# Designing a minibinder for DinB

The target is the damage-inducible protein DinB from Acidobacteriota.

Target sequence: MRIADTLLPEWDHELAVTRRVVERIPDEKLDWKPHEKSWTLRQLATHLVGIPGWMPMIIEKDRADLAAGDANAISSPAESRAELVRRFGEYAAAARTALAGADNATLLAPWSLRNGATTFFTMPRAGVLRGFIFSHMIHHRAQLAVYLRLLDVPVPSIYGPSADESGS

Starting binder sequence: GYIYYTWFYLKYINDNGKEIETMAMMPADLTEEEVIAKFREYLPGDEGFKPIKLTKSPDRFPLPKED

This is the structural model for those sequences.
């Protein structure tokens, strides 16, 4: 069985959940932050939505190089909820295409994150997908749910009911 | 079957004399010599690096064997 075939159902589920949270972002609060040391809602949401945008670089290239600007487009600050939702859909679809086409030889091969002469890490792509994409997205989605709560925006059910949604 | 991987953390002096840290996930049963050789593959442009310290994580991550 392909590694990708085991990941695709999880991908579809987690992206659908994440989309529902992104769709709740209030445009008038994009510059708000809960603490001086925290990201603004704009910064957090831009980062979260950009996570699936890494997938083609991870699967189709041997490395990403921050000094070469490889992450610049996906890191560009978003102007609105509508833009965040459009980017998320675009990145999610491209990521799914890349993942669906990946064989085991590709996913077991090493991939590196670099900044010019500095290599931050090298690991099998499967490990990069698990930690840098899946777990990373879930982590920031949880932060976004807390931001929504603090802004008095209804929070969707995520792995179970919320105070605002029974999970029906 | 499966091969168990772990993290190896490398502090080294690069070809410009600068002290740098990196890490890589590799099969846990590699010898130190084999680990260093893998790092030379993973660090293009610094293949002549001078290792200072190599640390092996106790963690294990199973990955399927490639056919």
């Amino acid at each position: 069985m392909r590694i990708a075939d085991t990941l695709l159902p999880e991908w579809d589920h987690e992206l659908a959940v994440t989309r529902r949270v992104v769709e709740r972002i209030p445009d008038e609060k994009l510059d708000w932050k809960p603490h001086e040391k925290s990201w603004t809602l704009r910064q957090l949401a831009t980062h979260l939505v950009g996570i699936p945008g890494w997938m083609p670089m991870i699967i189709e290239k041997d490395r990403a190089d921050l000094a070469a600007g490889d992450a610049n487009a996906i890191s560009s600050p978003a102007e609105s909820r509508a833009e965040l939702v459009r980017r998320f859909g675009e990145y999610a679809a491209a990521a799914r295409t890349a993942l669906a086409g990946a064989d085991n030889a590709t996913l077991l091969a090493p991939w590196s994150l670099r900044n010019g002469a500095t290599t931050f890490f090298t690991m099998p792509r499967a490990g990069v997908l698990r930690g840098f994409i899946f777990s990373h997205m879930i982590h920031h989605r949880a932060q976004l749910a807390v931001y929504l709560r603090l802004l008095d925006v209804p929070v969707p059910s995520i792995y179970g009911p919320s105070a605002d949604e029974s999970g029906s | 079957g499966y091969i168990y991987y772990t993290w190896f953390y490398l502090k080294y002096i690069n070809d410009n004399g600068k002290e740098i840290e990196t890490m890589a996930m590799m099969p846990a049963d590699l010898t130190e010599e084999e680990v260093i050789a893998k790092f030379r593959e993973y660090l293009p442009g610094d293949e002549g690096f001078k290792p200072i310290k190599l640390t092996k994580s106790p963690d294990r991550f199973p990955l399927p064997k490639e056919d």

Every structure here is computed, and every verdict on binding is a prediction drawn from a modeled interface, not a measurement.

## 1. Would E21->N/L63->W change predicted binding relative to the starting binder?

Yes, predicted binding is weaker, so the starting binder remains the baseline. Its E21, in strand 2, only grazes target T119, while L63, in strand 4, rests against target P124. The mutant cannot be placed reliably on the target. Tryptophan may be too bulky for the leucine's spot, but the lost charge at position 21 could also matter.

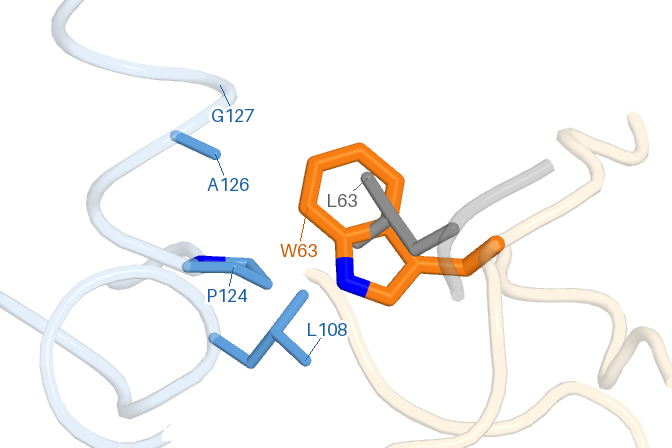
L63->W near target L108, P124, A126 and G127, with the old side chain gray, the new one orange and target residues blue. In every panel, a dashed line is a polar contact in that particular model; the discussion ignores those that don't recur across predictions.

## 2. Does K53->S bring about stronger predicted binding than the baseline's?

No, modeled binding weakens, and the lysine stays. Binder position 53 lies in strand 3 and has no lasting contact with the target as either residue. The contacts therefore do not explain the loss.

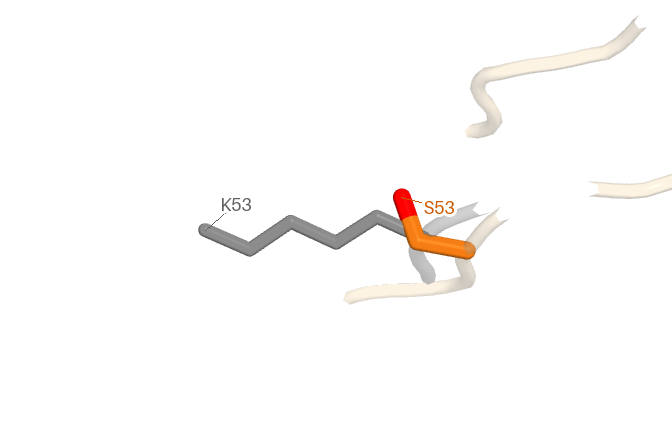
K53->S, with no target residue near enough to draw.

## 3. Is the Y42->F/L63->V mutant predicted to strengthen or weaken binding?

It is predicted to weaken binding greatly, and is dropped. Binder Y42, in helix 1, lies against target P110 and T122, and L63 against P124. One substitution removes a hydroxyl and the other shortens a hydrophobic side chain. The mutant's position on the target is uncertain, and the two effects cannot be separated.

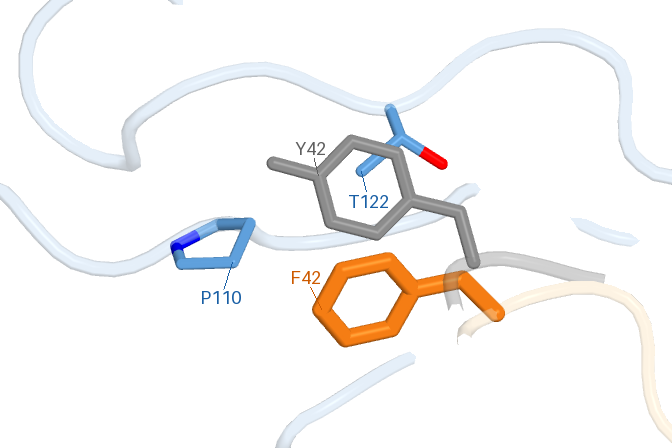
Y42->F near target P110 and T122, with the mutant laid onto the earlier design's pose.

## 4. Would I20->L/E66->A make any difference to expected binding?

Yes, expected binding is stronger, and this mutant becomes the baseline. In binder strand 2, I20 brushes target T118, whereas leucine brushes both A117 and T118. The binder's loop residue E66 sits against target A105, and its alanine replacement lightly meets L108 instead. Taking a charge away from these nonpolar residues may help, as may leucine's different branching, but neither substitution can be credited alone.

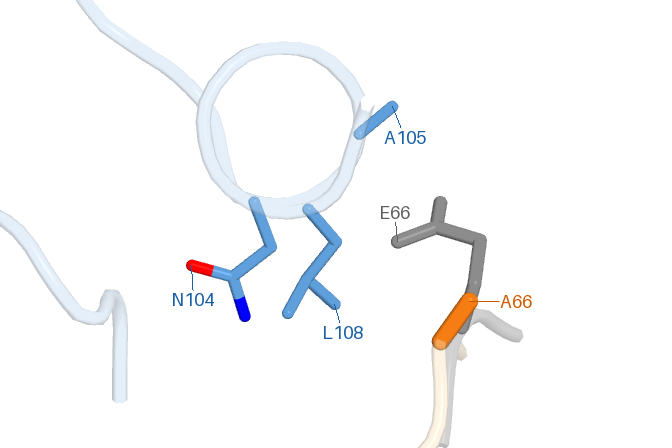
E66->A near target N104, A105 and L108.

## 5. Does L20->A/P64->F improve on the baseline's computed binding?

No, computed binding weakens, and the baseline stands. Alanine at binder position 20 gives up the leucine's light touch on target A117 and T118. In strand 4, phenylalanine meets target I3 just as P64 does, so the larger ring finds no new partner. Lost reach at 20 or lost proline rigidity at 64 could be responsible.

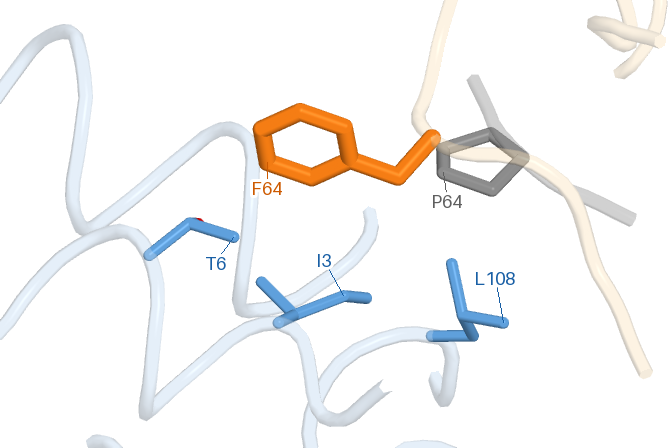
P64->F near target I3, T6 and L108.

## 6. Is T6->S predicted to strengthen or weaken binding?

It is predicted to strengthen it, and S6 joins the baseline. Neither residue at this position in binder strand 1 holds a contact with the target. Elsewhere, the backbone of binder Y42 gains a hydrogen bond to target R114, while binder W7 loses its contact with F121. Removing a methyl group may let the binder settle a little differently, which would make the benefit indirect.

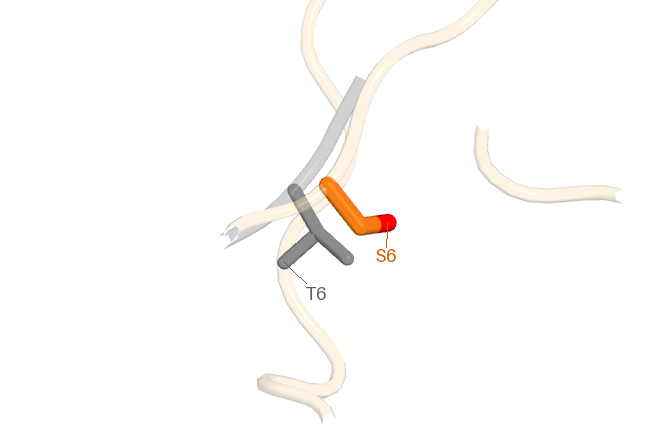
T6->S, with no target residue close enough to show.

## 7. Would Y42->H alter the binder's predicted hold on the target?

Yes, the predicted hold is much weaker, so tyrosine is retained. Binder Y42 covers target P110 and T122 as well as bonding to R114 through its backbone. With histidine, no dependable bound arrangement emerges. Aromatic rings stack well against proline, and a smaller, more polar ring probably covers this patch less effectively.

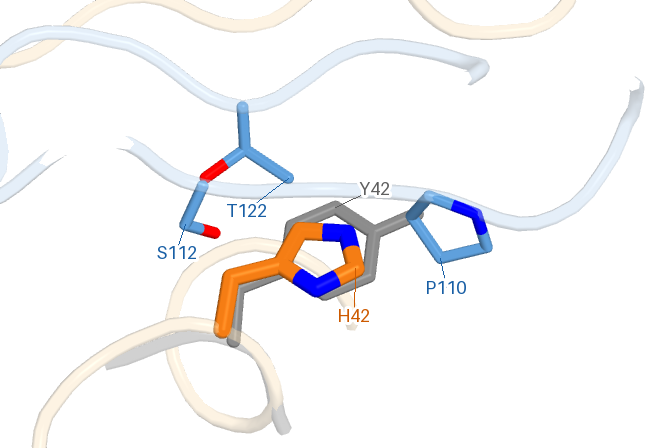
Y42->H near target P110, S112 and T122.

## 8. Does L20->A/A24->E lead to stronger modeled binding?

No, modeled binding falls sharply, and the mutant is set aside. In the baseline, binder L20 now leans on target A117, and A24, also in strand 2, fits against T122. The mutant has no reliable placement. Glutamate may crowd the spot where the two chains run side by side and bury a charge there, though the shortened residue 20 may share the blame.

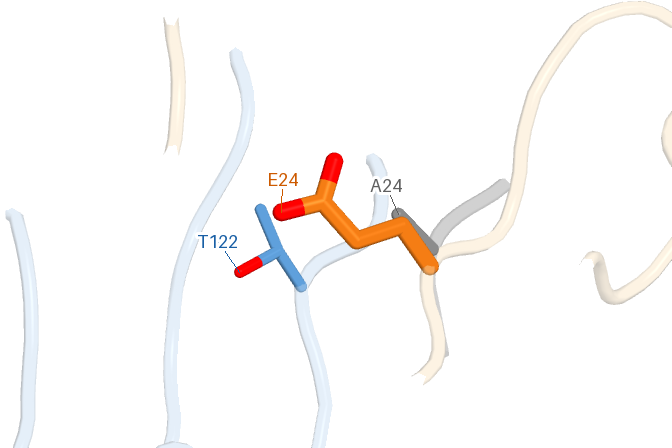
A24->E beside target T122.

## 9. Is L63->V expected to strengthen or weaken binding?

It is expected to weaken it greatly, and L63 stays. Valine loses the leucine's contact with target P124 and only skims L108, while neighboring binder P64 comes away from target I3. The shorter side chain seems unable to anchor this stretch of the binder. It could thus account for much of the loss in mutant 3, although that says nothing in favor of F42.

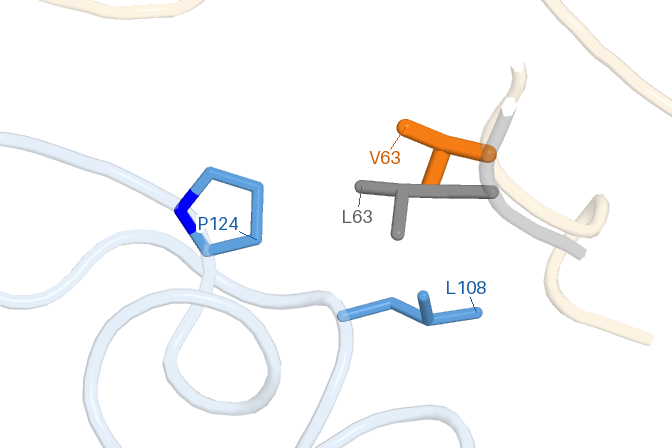
L63->V near target L108 and P124.

## 10. Would T22->S shift predicted binding away from the baseline's?

Yes, predicted binding is far weaker, and threonine is kept. Both residues at this position in binder strand 2 form a hydrogen bond to the backbone of target T119, so the contacts do not account for the drop. Threonine's branched side chain favors a strand shape, and its methyl group may help hold the hydroxyl in position.

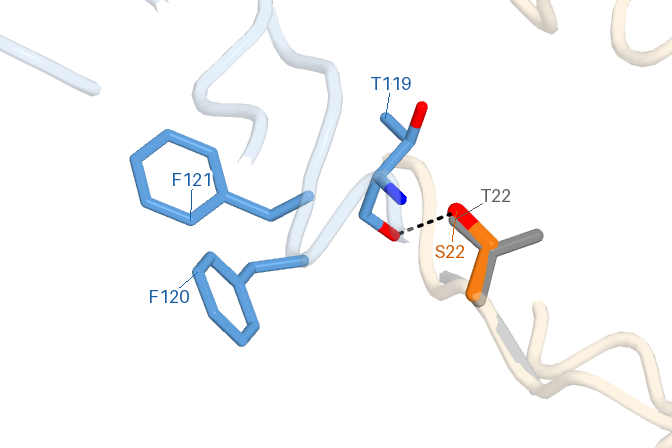
T22->S near target T119, F120 and F121.

## 11. Does T22->L/M23->I yield stronger computed binding?

No, computed binding weakens greatly, and neither substitution is kept. Binder T22 bonds to the backbone of target T119, while M23 lies against F121 and makes a backbone-to-backbone hydrogen bond with T122. How the mutant would sit is unclear. Leucine has no hydroxyl to offer T119, and isoleucine's branch may fit poorly beside F121, so either could disturb the pairing of binder and target strands.

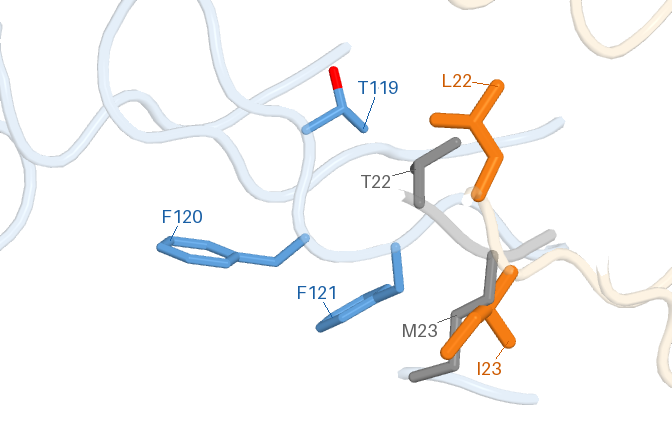
T22->L and M23->I near target T119, F120 and F121.

## 12. Is M25->F/K65->F predicted to strengthen or weaken binding?

It is predicted to weaken it by a wide margin, leaving the baseline unchanged. In binder strand 2, F25 preserves methionine's backbone bond with target T122 and its contacts with M123 and P124. In the binder's tail loop, K65 grazes target L108, whereas F65 reaches I3, which binder P64 no longer touches. The new ring may displace the proline, or F25 may fit less well than flexible methionine.

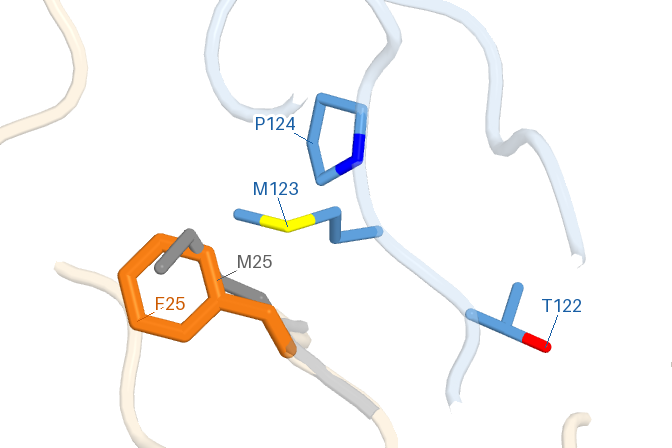
M25->F near target T122, M123 and P124.

## 13. Would N14->F/P64->A affect expected binding?

Yes, expected binding is much weaker, and the mutant is discarded. At binder position 14, in strand 1, phenylalanine just brushes target A117, as asparagine does. A64 lies against target L108 instead of I3, and binder L20 loses its contact with A117. The interface appears to loosen in both places, without showing which substitution matters more.

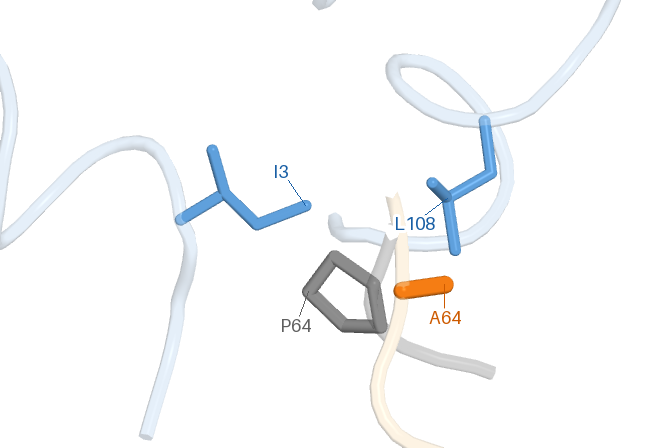
P64->A near target I3 and L108.

## 14. Does M25->R/P44->A give stronger predicted binding?

No, predicted binding drops steeply, and the baseline holds. Binder M25 pairs with the backbone of target T122 and nestles against M123 and P124, while P44, in a loop, touches target R114. The mutant cannot be positioned with confidence. Arginine brings a charge to a nonpolar patch and alanine makes the loop more flexible, and either might be costly.

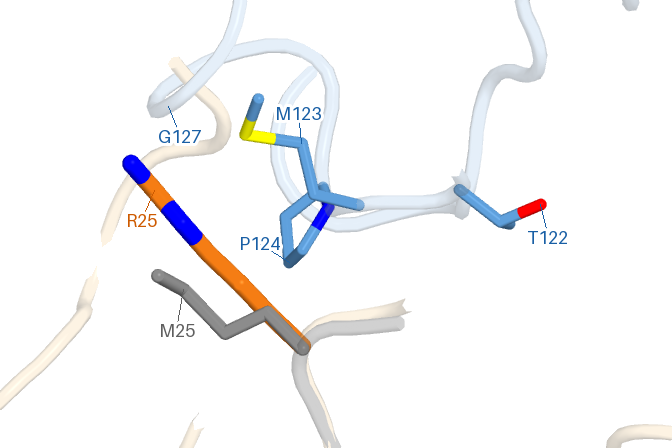
M25->R near target T122, M123, P124 and G127, with the mutant laid onto the earlier design's pose.

## 15. Is L63->H expected to strengthen or weaken binding?

It is expected to weaken it greatly, so leucine remains. Histidine still touches target P124 and adds L108, and binder W7 regains F121. However, binder M25 loses P124, and the bond from Y42 to target R114 disappears. A polar ring between two nonpolar residues may unsettle the fit. Together with the valine result, this suggests that position 63 needs both leucine's reach and its hydrophobicity.

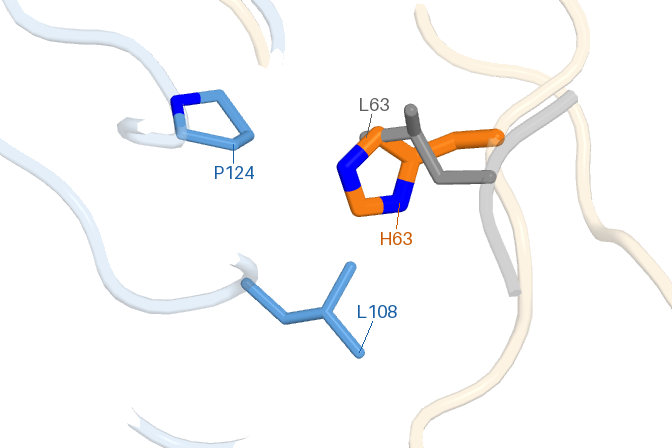
L63->H near target L108 and P124.

## 16. Would P64->F on its own change modeled binding?

Yes, modeled binding is weaker, and proline stays. This time the binder's phenylalanine leaves target I3 and only grazes L108, although binder W7 recovers its contact with F121. Mutant 5 also fares worse even with F64 touching I3, so that contact cannot be the whole explanation. Proline's compact ring and constrained backbone may be what suits this position.

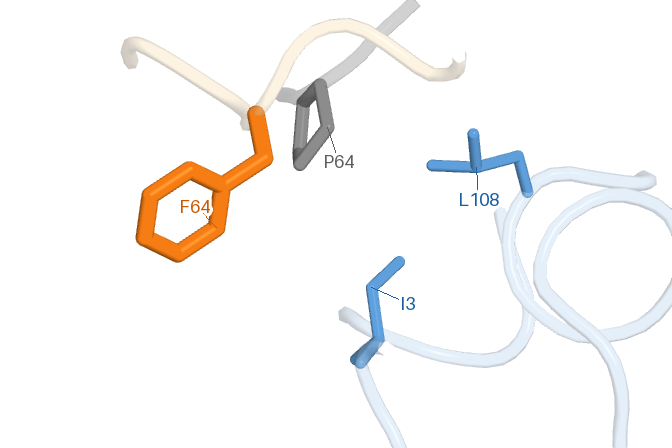
P64->F near target I3 and L108.

## 17. Does Y12->W/A66->E bring about stronger computed binding?

No, computed binding is far weaker, and both substitutions are left behind. Binder Y12, in strand 1, lightly meets target A117, and A66 now rests on L108. The model finds no trustworthy placement for the mutant. Returning a charge to this nonpolar spot may hurt, but the starting binder accommodates E66, so the bulkier tryptophan may well contribute.

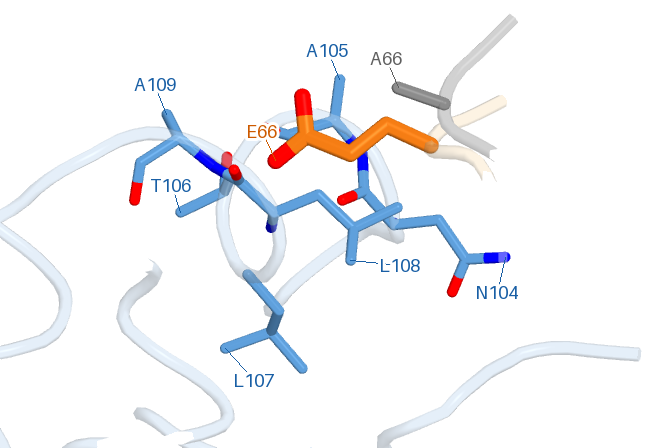
A66->E near target N104 through A109, with the mutant laid onto the earlier design's pose.

## 18. Is M23->K/M26->I predicted to strengthen or weaken binding?

It is predicted to strengthen it, and both substitutions enter the baseline. Binder K23 keeps methionine's contact with target F121 and its backbone bond with T122, and binder W7 meets F121 again. Lysine's unbranched chain can lie along an aromatic ring while its charge stays in water. Position 26 makes no lasting target contact before or after, but isoleucine may steady strand 2. Either substitution could supply the gain.

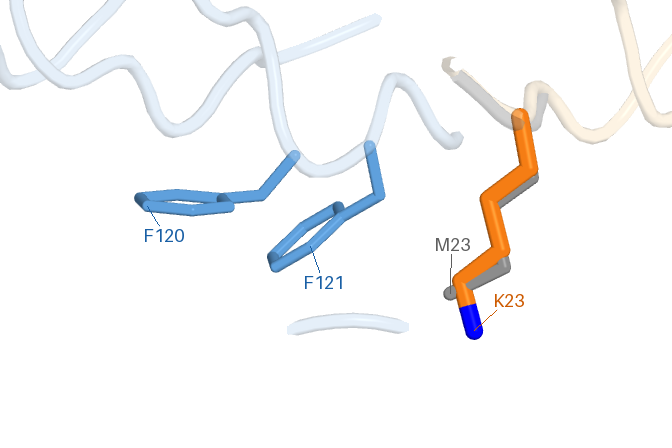
M23->K near target F120 and F121.

## 19. Would Y12->L/P44->G make a difference to predicted binding?

Yes, predicted binding is much weaker, and the baseline is retained. Binder Y12 brushes target A117, and P44 skims R63 and R114, but neither replacement stays in touch with the target. Such light contacts hardly explain so large a loss. Removing an aromatic ring from a strand and swapping rigid proline for flexible glycine may also destabilize the binder's own shape.

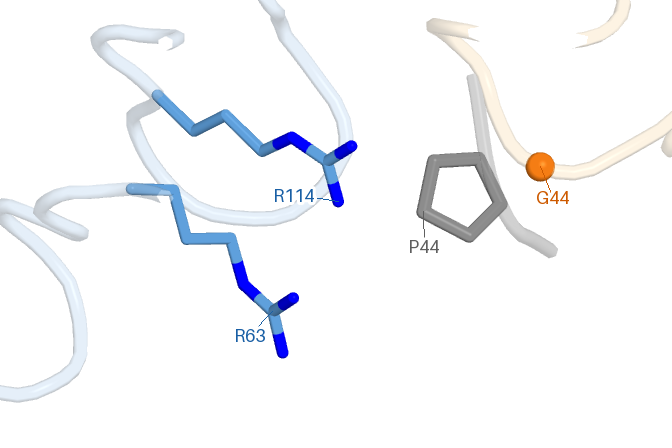
P44->G near target R63 and R114.

## What does this target want from a binder?

The best design is mutant 18, which carries T6->S/I20->L/M23->K/M26->I/E66->A. It is predicted to bind far more strongly than the starting binder, with a confidently modeled interface.

Final binder sequence: GYIYYSWFYLKYINDNGKELETKAMIPADLTEEEVIAKFREYLPGDEGFKPIKLTKSPDRFPLPKAD

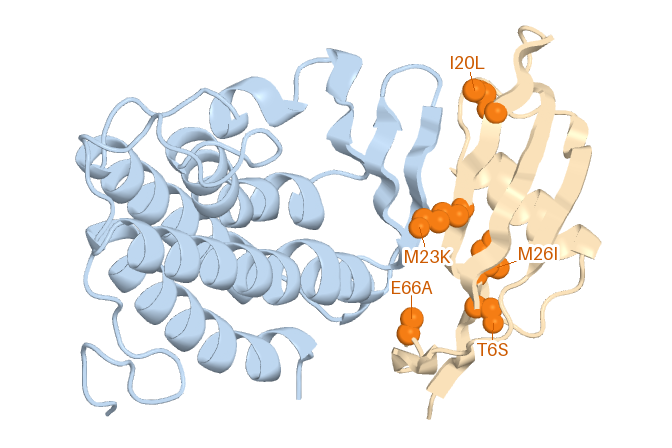
The final complex, with the target pale blue, the binder pale orange and side chains that differ from the start as orange spheres.

The predictions favor a binder strand paired with the target's strand around T119 to P124. Binder positions 23 and 25 supply backbone hydrogen bonds to target T122, and position 22 bonds to the backbone of T119, where threonine does much better than serine. Along this strand, the favored side chains are leucine at 20 against target A117, unbranched lysine at 23 against F121, small alanine at 24 against T122, and flexible, nonpolar methionine at 25 against M123 and P124. Evidence for these last four preferences comes only from paired substitutions.

Around the strand, the models favor aromatic and hydrophobic cover. Binder Y5 meets target P124, W7 meets F121 and M123, and L43 meets T119, though none of these is varied. Tyrosine suits binder position 42, over target P110 and T122, and leucine suits 63, between L108 and P124. Proline is preferred at 64 and, less certainly, at 44.

The predictions argue against smaller or more polar residues at binder positions 42 and 63 and, more tentatively, against charges at 24 and 25. No mutant that introduces phenylalanine or tryptophan improves predicted binding. Positions away from the target also deserve care, since serine helps at 6 and hurts at 53 without a lasting target contact at either.